# Fitting a nanobody to the RGS domain of GRK3

The target, the RGS domain of mouse G protein-coupled receptor kinase 3 (GRK3): TFDKIFNQKIGFLLFKDFCLNEIGEAVPQVKFYEEIKEYEKLDNEEDRLRRSRQMYDAYIMRELLSSTHQFSKQAVEHVQSHLSKKQVTATLFQPYIEEICESLRGDIFQKFMESDKFTRFC

The starting binder, a nanobody: QLQLVESGGGLVQAGGSLRLSCTASGSTTLMGWFRQGPGKEREFVASILFILDTRYYADSVKGRFTISRDNAKNTLYLQMNSLKSEDTAVYYCAAISSSDPPLRFNHWGKGTRVTVSS

Computed backbone of the complex, before any changes:
């Protein structure tokens, strides 16, 4: 299933490679997901504040400035509000994880399951 | 509703400078500048996210343009230095009101024309 594949390092890496190199779809979503998972591993507030600002600029502000609206108002407001108060916990980007996973479970994951990469993995 | 009034446009020689101003009639979370050159689509130039005090620039203007804001006057500025003919455009002030979702620029000024002559 989607969750089982995504929670395994090899499964995720094959899915990421599929998105980046075979279909050229969901590239920002997969990259953002990966960076959020690395962000969750940070163990101090100084690193989290610095990294979260970089991620906000690269993924969230870029959408706003390019008029690409893939994420909900609630996700954007959550991160923006917490950053303004410097409340940078490990779970800061959790609403984005949820929305990215919902976005990927559909057509893109189905295409992956029909691909040679998935067939070889199984 | 939120109104944006631009000023400061004009004719300038290449290498010259201009300063654009935009006054907002209400509270904003994000303000910025976009421009539309002859026969081109409107493109992003620079913005300030007020709540995080972060400035953003298009690659084509980095190092030449500086965006700033006077919070007391609710006025956004764009200092444009080392102007090139490619900078010729109508420059639009844009904003997201504090009461709007932060998903797109919903408020636009009428624009101020900048012409850079060679």
């Amino acid at each position: 299933t989607f969750d089982k594949i995504f929670n395994q390092k090899i499964g995720f890496l094959l899915f990421k490679d599929f998105c980046l190199n075979e279909i050229g779809e969901a590239v920002p979503q997969v990259k953002f997901y990966e960076e959020i998972k690395e962000y969750e591993k940070l163990d101090n507030e100084e690193d989290r504040l610095r990294r979260s600002r970089q991620m906000y600029d690269a993924y969230i502000m870029r959408e706003l400035l390019s008029s690409t609206h893939q994420f909900s108002k609630q996700a954007v407001e959550h991160v923006q509000s917490h950053l303004s108060k410097k409340q940078v916990t490990a779970t800061l980007f959790q609403p984005y994880i949820e929305e990215i996973c919902e976005s990927l479970r559909g057509d893109i994951f189905q295409k992956f399951m029909e691909s040679d990469k998935f067939t070889r993995f199984c | 509703q939120l109104q944006l009034v631009e000023s400061g446009g004009g004719l300038v020689q290449a290498g010259g400078s201009l300063r654009l101003s935009c006054t907002a009639s209400g509270s904003t979370t994000l303000m910025g500048w976009f421009r539309q050159g002859p026969g081109k689509e409107r493109e992003f130039v620079a913005s300030i996210l007020f709540i995080l005090d972060t400035r953003y620039y298009a690659d084509s203007v980095k190092g030449r343009f500086t965006i700033s804001r006077d919070n007391a006057k609710n006025t956004l500025y764009l200092q444009m230095n080392s102007l090139k003919s490619e900078d010729t455009a109508v420059y639009y002030c844009a904003a997201i009101s504090s009461s709007d979702p932060p998903l797109r620029f919903n408020h636009w000024g009428k624009g101020t024309r900048v012409t850079v002559s060679s």

The site runs from target R53 to S84, two helical stretches joined by a loop. The binder's CDR2 region meets target R53, Y56, D57, M61, L83 and S84, while CDR3 lies near H69, K73 and V76. Binder L30, F44 and F105 cover a hydrophobic patch formed by target M61, L64 and L65. Numbering is sequential along each chain, following no antibody scheme.

Nothing here is measured: every structure and outcome is a prediction. Each mutant is made from, and compared with, the parent sequence, meaning the best design so far.

## CDR2 and the neighbouring loops

What happens with L52E and L103I? Binder L52 rests against target R53, Y56, L83 and S84, while L103 touches target K73 and hydrogen-bonds to H69 through its backbone. The mutant is expected to be a weaker binder. No reliable pose emerges, but putting a charge into the snug position 52 may be costly.

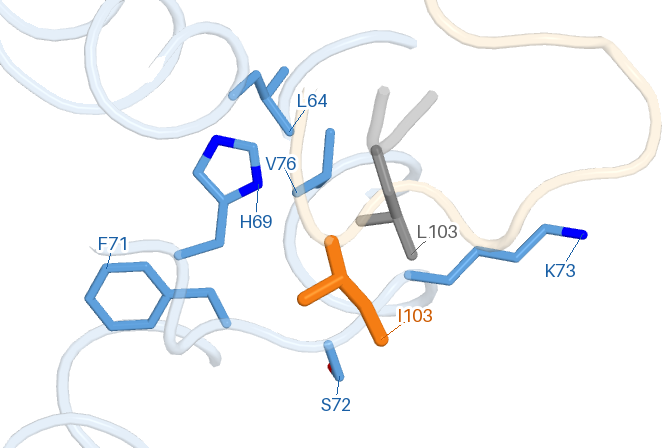
L103I beside target L64, H69, K73 and V76, with the old side chain gray, the new one orange and target residues blue. Only one of the repeated predictions is pictured each time, with dashes for its possible hydrogen bonds; the text follows the consensus of the predictions, so the two can differ.

How do L49H and Y56H fare? Binder L49 touches target Y56 and M61; the binder's own Y56 hydrogen-bonds to target D57 and lies against M61 and L65. The modelled interaction gets weaker. The pose is uncertain, though histidines may cover this largely hydrophobic surface less well.

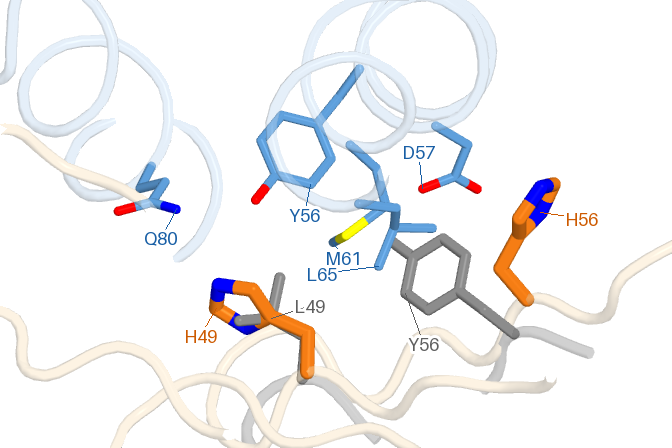
Binder swaps L49H and Y56H with target Y56, D57, M61, L65 and Q80.

What about L30M and I51Y? Binder L30, in CDR1, contacts target M61 and L64, and I51 contacts target S84. The pair is predicted to be harmful. Longer or bulkier side chains may fit poorly, but there is no trustworthy pose to check.

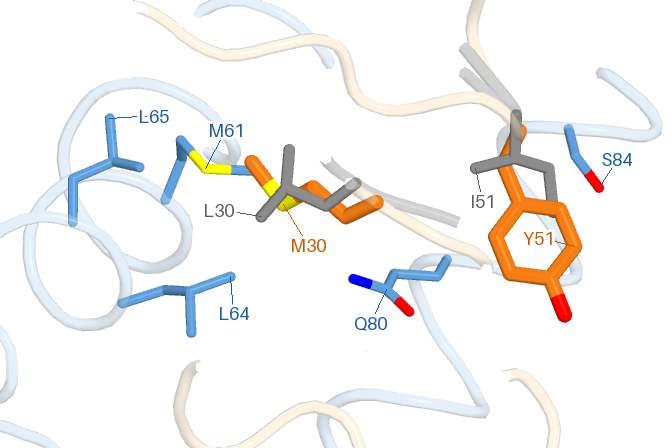
L30M and I51Y with target M61, L64, L65, Q80 and S84.

What if L52E comes with Y56D? These swaps replace the binder leucine beside target L83 and the binder tyrosine bonded to target D57. This mutant is predicted to bind more weakly. It cannot be placed reliably; plausibly both acids sacrifice packing, and the aspartate repels target D57.

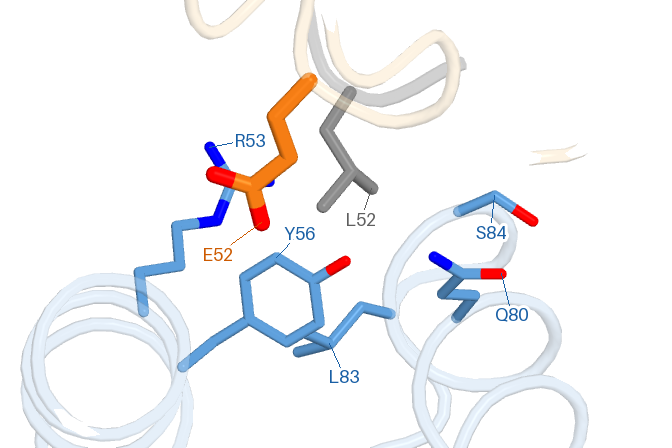
L52E among target R53, Y56, Q80, L83 and S84.

What do L49I and T54V do? Binder L49 sits on target Y56 and M61, and T54 hydrogen-bonds to target R53. The mutant is inferior by the score, so the starting design remains the parent sequence. Its pose is unresolved, but losing threonine's hydroxyl or altering the branching at 49 could be responsible.

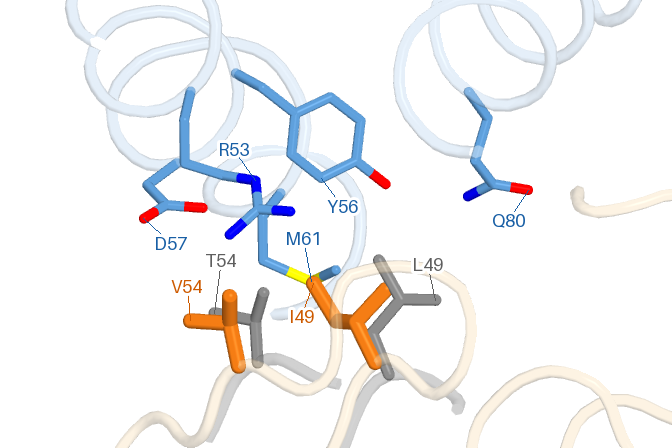
L49I and T54V laid onto the parent's pose, with target R53, Y56, D57, M61 and Q80.

## The target surface from K73 to Q80

What follows from R55T and P102V? Binder R55 has no steady target contact, while P102, in CDR3, touches target V76 and E77. The mutant is predicted to bind far more tightly and becomes the parent sequence. Neither new residue holds a steady contact. However, the backbones of binder S98 and D100 now hydrogen-bond to target K73, binder L103 reaches target V76, and binder P101 leaves K73. Removing the proline may let CDR3 settle differently, although R55T could contribute.

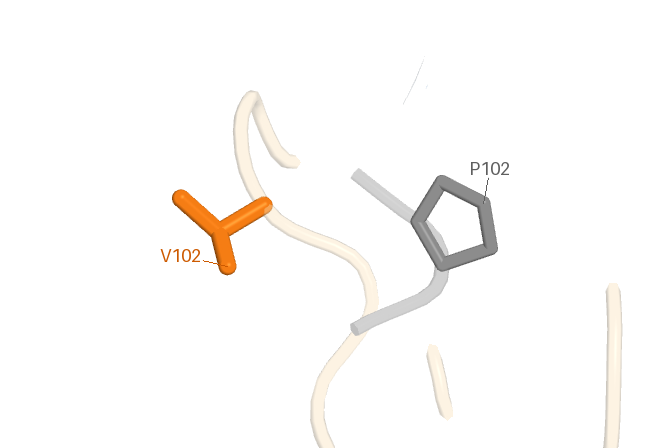
P102V, with the earlier binder laid onto the mutant's pose and no target residue near enough to draw.

How about S47G with L103E? Binder S47 only grazes target L65, and L103 lies against target K73 and V76. The modelled interaction weakens. G47 has no steady contact; E103 touches target L64, K73 and V76 but sits near target E77, so repulsion between the acids is a likely cost.

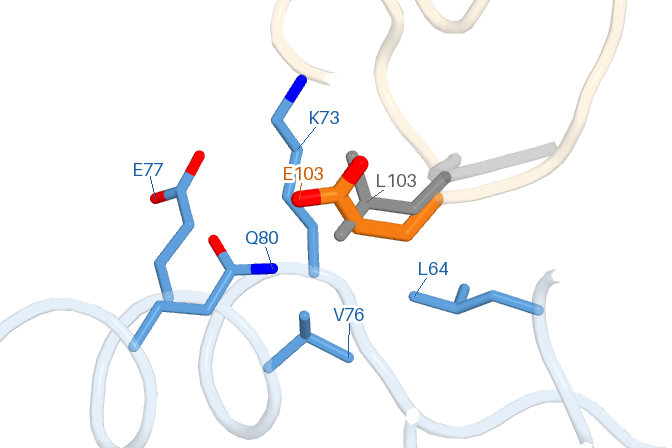
L103E with target L64, K73, V76, E77 and Q80.

What comes of L49N and S98T? Binder L49 leans on target Y56 and M61, and the S98 backbone bonds to target K73. The pair is predicted to be harmless, with no clear gain, and is not kept. N49 hydrogen-bonds to target Y56 and Q80, T98 retains the backbone bond, and binder I51 loses target S84. The new polar bonds may offset the lost packing.

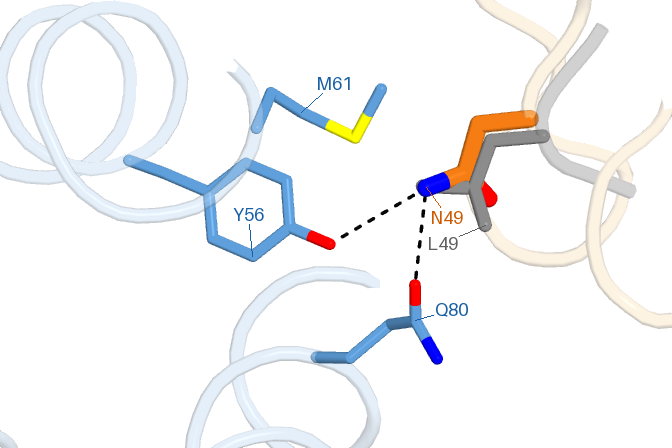
L49N with target Y56, M61 and Q80.

What is the effect of S97G and L103P? Binder S97 makes no lasting contact, while L103 meets target K73 and V76. The mutant is expected to be a stronger binder, and both swaps carry forward. P103 touches target L64 and S72 as well as K73 and V76, and binder L30 regains contact with target L64. Proline may fix a well-fitting turn, with glycine perhaps easing the loop into it.

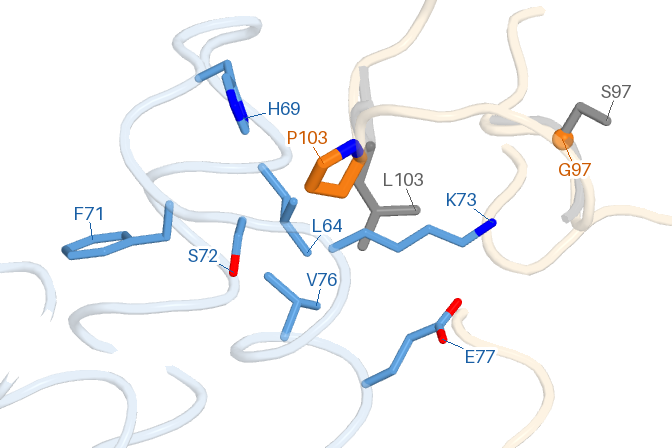
L103P and S97G with target residues including L64, S72, K73 and V76.

Where do P103A and R104Y lead? Binder P103 nestles against target L64, S72, K73 and V76, and R104 brushes target S67. Binding is predicted to be weaker. A103 keeps only target K73 and V76, while Y104 meets target H69, which apparently does not make up for the missing proline ring.

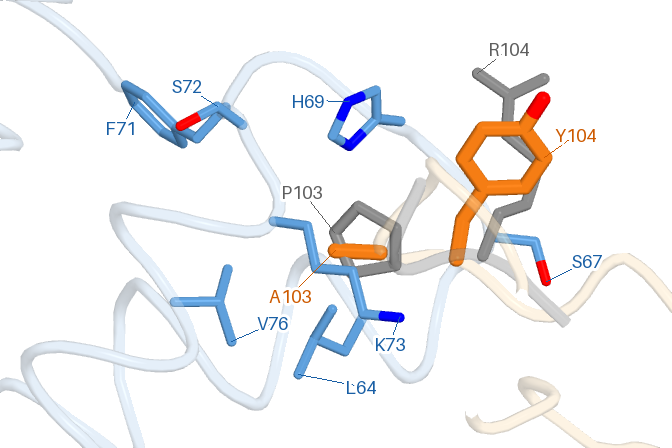
P103A and R104Y with target L64, S67, H69, S72, K73 and V76.

And D100K with P103I? The binder's D100 backbone bonds to target K73, which P103 also touches along with L64, S72 and V76. The modelled interaction gets much weaker. K100 merely skims K73, I103 misses S72, and binder L30 loses target L64, although binder P101 gains a backbone bond to K73. A positive charge near K73, a reshaped turn, or both could explain this.

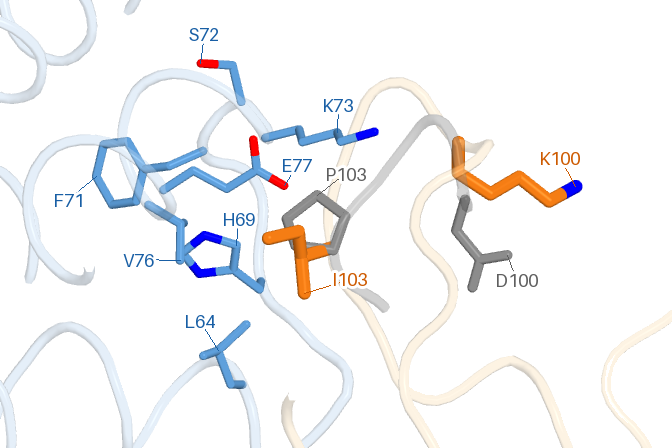
P103I and D100K with target L64, S72, K73, V76 and E77.

What do two prolines, S98P and V102P, bring? Binder S98 bonds to target K73 through its backbone, and V102 has no steady partner. The mutant is far inferior by the score. No dependable pose is found; the prolines may deny CDR3 the shape that engages K73.

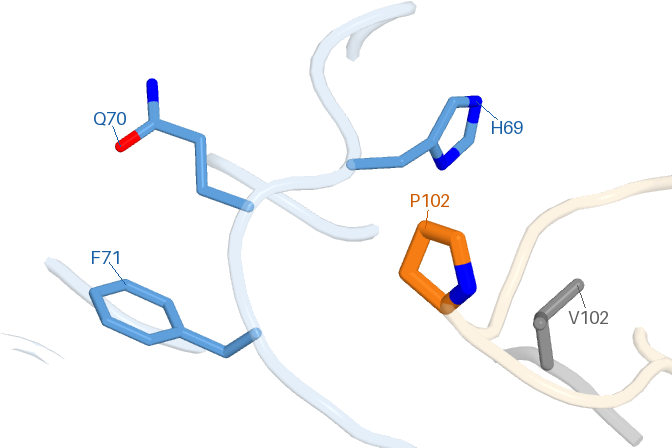
V102P near target H69, Q70 and F71.

## The loops around target L64 and L65

How does the binder respond to R104L and F105I? Its R104 lightly touches target S67, and F105 rests on target L65. It is predicted to bind more weakly. L104 meets S67, I105 keeps L65, and binder V102 reaches target H69. Binder L30 shifts from target L64 to L65, which binder Y56 loses, suggesting a less favorable arrangement over the patch.

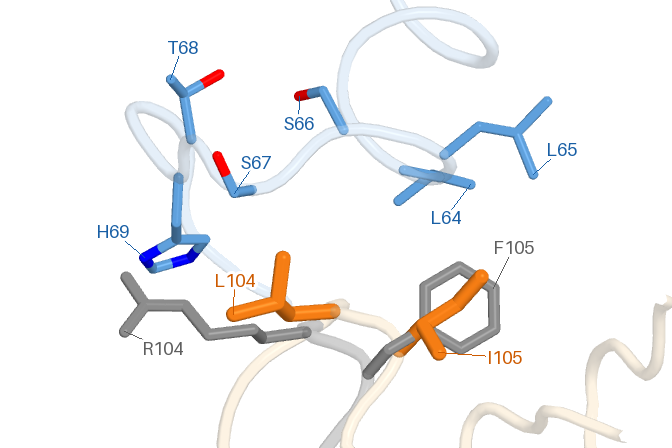
R104L and F105I beside the target stretch from L64 to H69.

What if F105I is paired with I51L? Binder I51 touches target Q80 and S84, and F105 covers target L65. These swaps are predicted to be harmful. Both positions keep their partners, and target L64 gains a backbone bond with I105 and contact with binder I96. Yet binder L30 again moves to L65, binder Y56 loses L65, and binder P103 loses L64. The recurring shift suggests that the phenylalanine ring helps organize its neighbours.

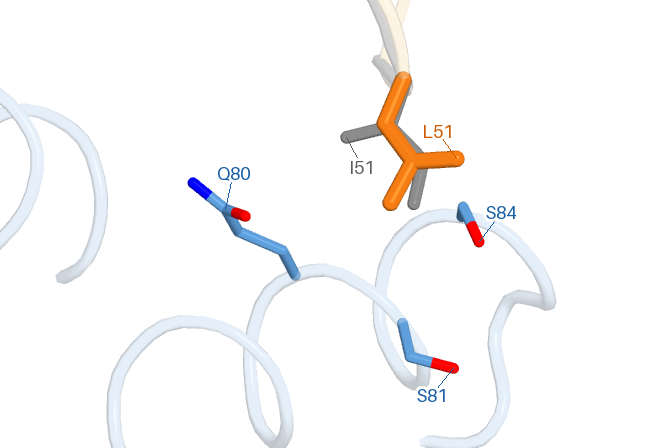
I51L with target Q80, S81 and S84.

What happens when V102P and P103L restore two starting residues? Binder V102 lacks a steady contact, while P103 touches target L64, S72, K73 and V76. The mutant is expected to be a much weaker binder. Binder residues 101 to 103 resume their starting contacts, S98 and D100 lose their bonds to target K73, and I51 loses target Q80. Since T55 is still present, this points to CDR3 sequence as what sets the loop's fit.

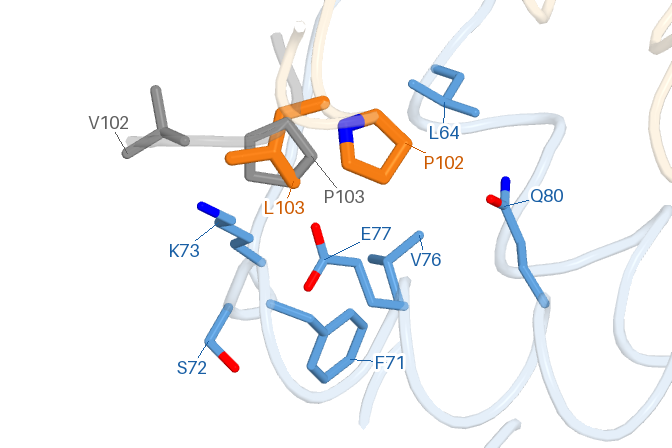
P103L and V102P with target L64, S72, K73, V76, E77 and Q80.

What about T29S and M31I in CDR1? Binder T29 and M31 flank L30, and neither steadily touches the target. The pair is predicted to be helpful and joins the parent sequence. The new residues make no steady contact either, so the contacts do not explain the gain.

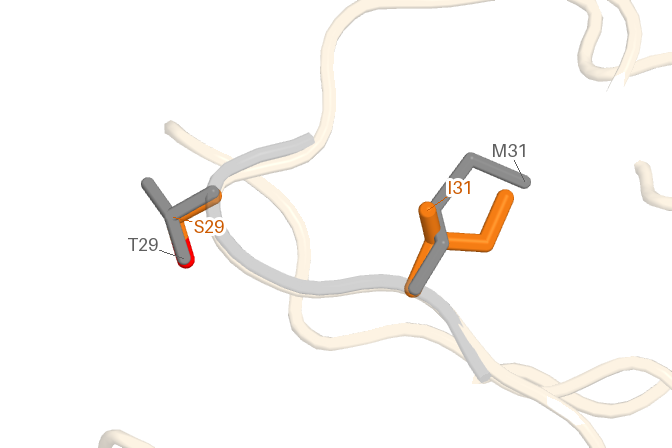
T29S and M31I, with no target residue close enough to draw.

## CDR3 and the target loop at Q70

How do S98T and R104K compare? The binder's S98 backbone bonds to target K73, and R104 now lies against target Q70. Predicted binding is about unchanged, and the parent sequence stays. Both contacts survive, probably because one uses the backbone and the other retains a long, positive side chain.

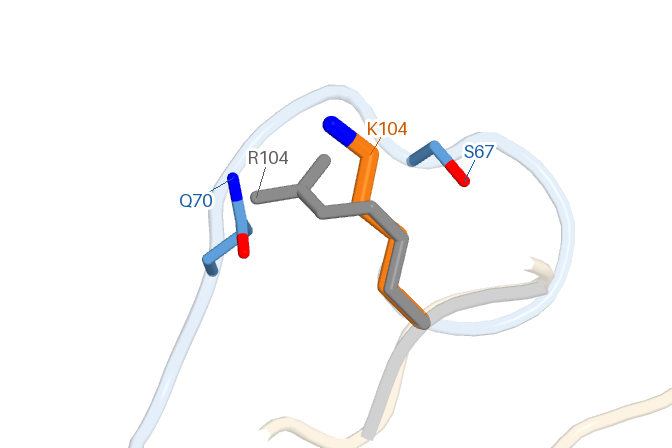
R104K with target S67 and Q70.

What results from R104L and F105P? Binder R104 contacts target Q70, and F105 contacts target L65. The mutant is predicted to bind far more weakly. Its placement is uncertain, but proline at 105 may both uncover L65 and distort the base of CDR3.

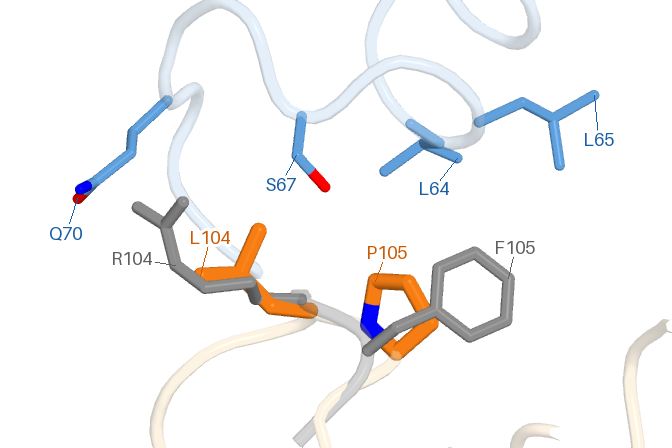
R104L and F105P laid onto the parent's pose, with target L64, L65, S67 and Q70.

What do P103E and R104N change? Binder P103 sits against target L64, S72, K73 and V76, and R104 against target Q70. The swaps are predicted to be very harmful. No convincing pose emerges; glutamate may loosen the turn and again approach target E77, while asparagine may fall short of Q70.

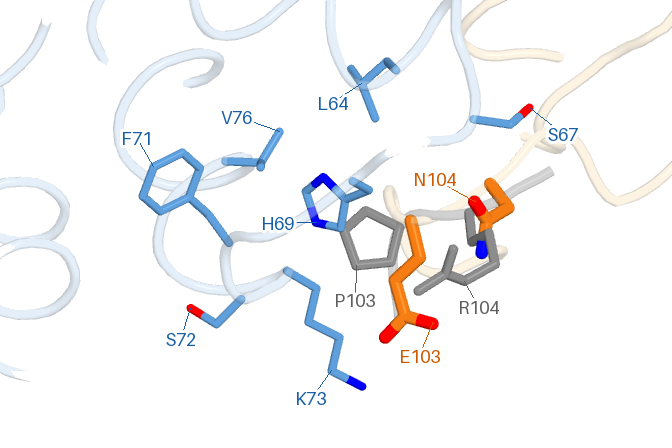
P103E and R104N with target L64, S67, H69, S72, K73 and V76.

## The whole interface

The best design overall: QLQLVESGGGLVQAGGSLRLSCTASGSTSLIGWFRQGPGKEREFVASILFILDTTYYADSVKGRFTISRDNAKNTLYLQMNSLKSEDTAVYYCAAIGSSDPVPRFNHWGKGTRVTVSS

It carries T29S, M31I, R55T, S97G, P102V and L103P. It is far superior to the start by the score, and its interface is predicted with moderate confidence.

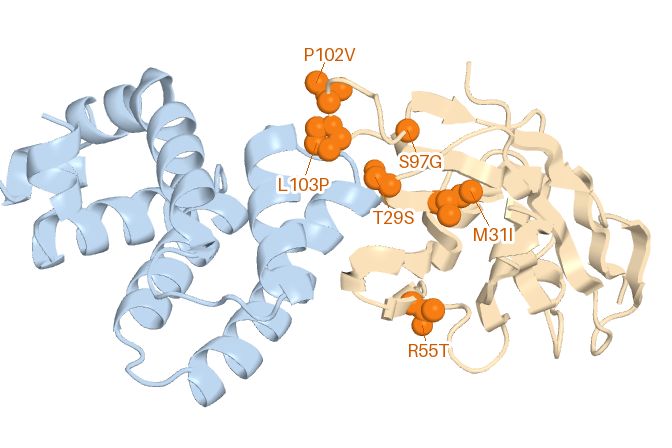
The final complex, with the target pale blue, the binder pale orange and side chains that differ from the start as orange spheres.

What does this target want from a binder? Every mutant contains two swaps, so preferences at single positions are inferences. The predictions favor hydrophobic cover of target M61, L64 and L65 by binder L30, F44, Y56 and an aromatic F105, with aliphatic binder I51 and L52 beside target S84. They also favor hydroxyl-bearing side chains at binder 54 and 56, facing target R53 and D57. Binder position 49 appears to accept either leucine's packing or asparagine's hydrogen bonds.

In CDR3, the predictions favor G97, V102 and P103, in a loop that offers the backbones of 98 and 100 to target K73, with arginine or lysine at 104 beside target Q70. They disfavor mutants with acids at binder 52, 56 or 103, lysine at 100, proline at 98, 102 or 105, or isoleucine in place of F105.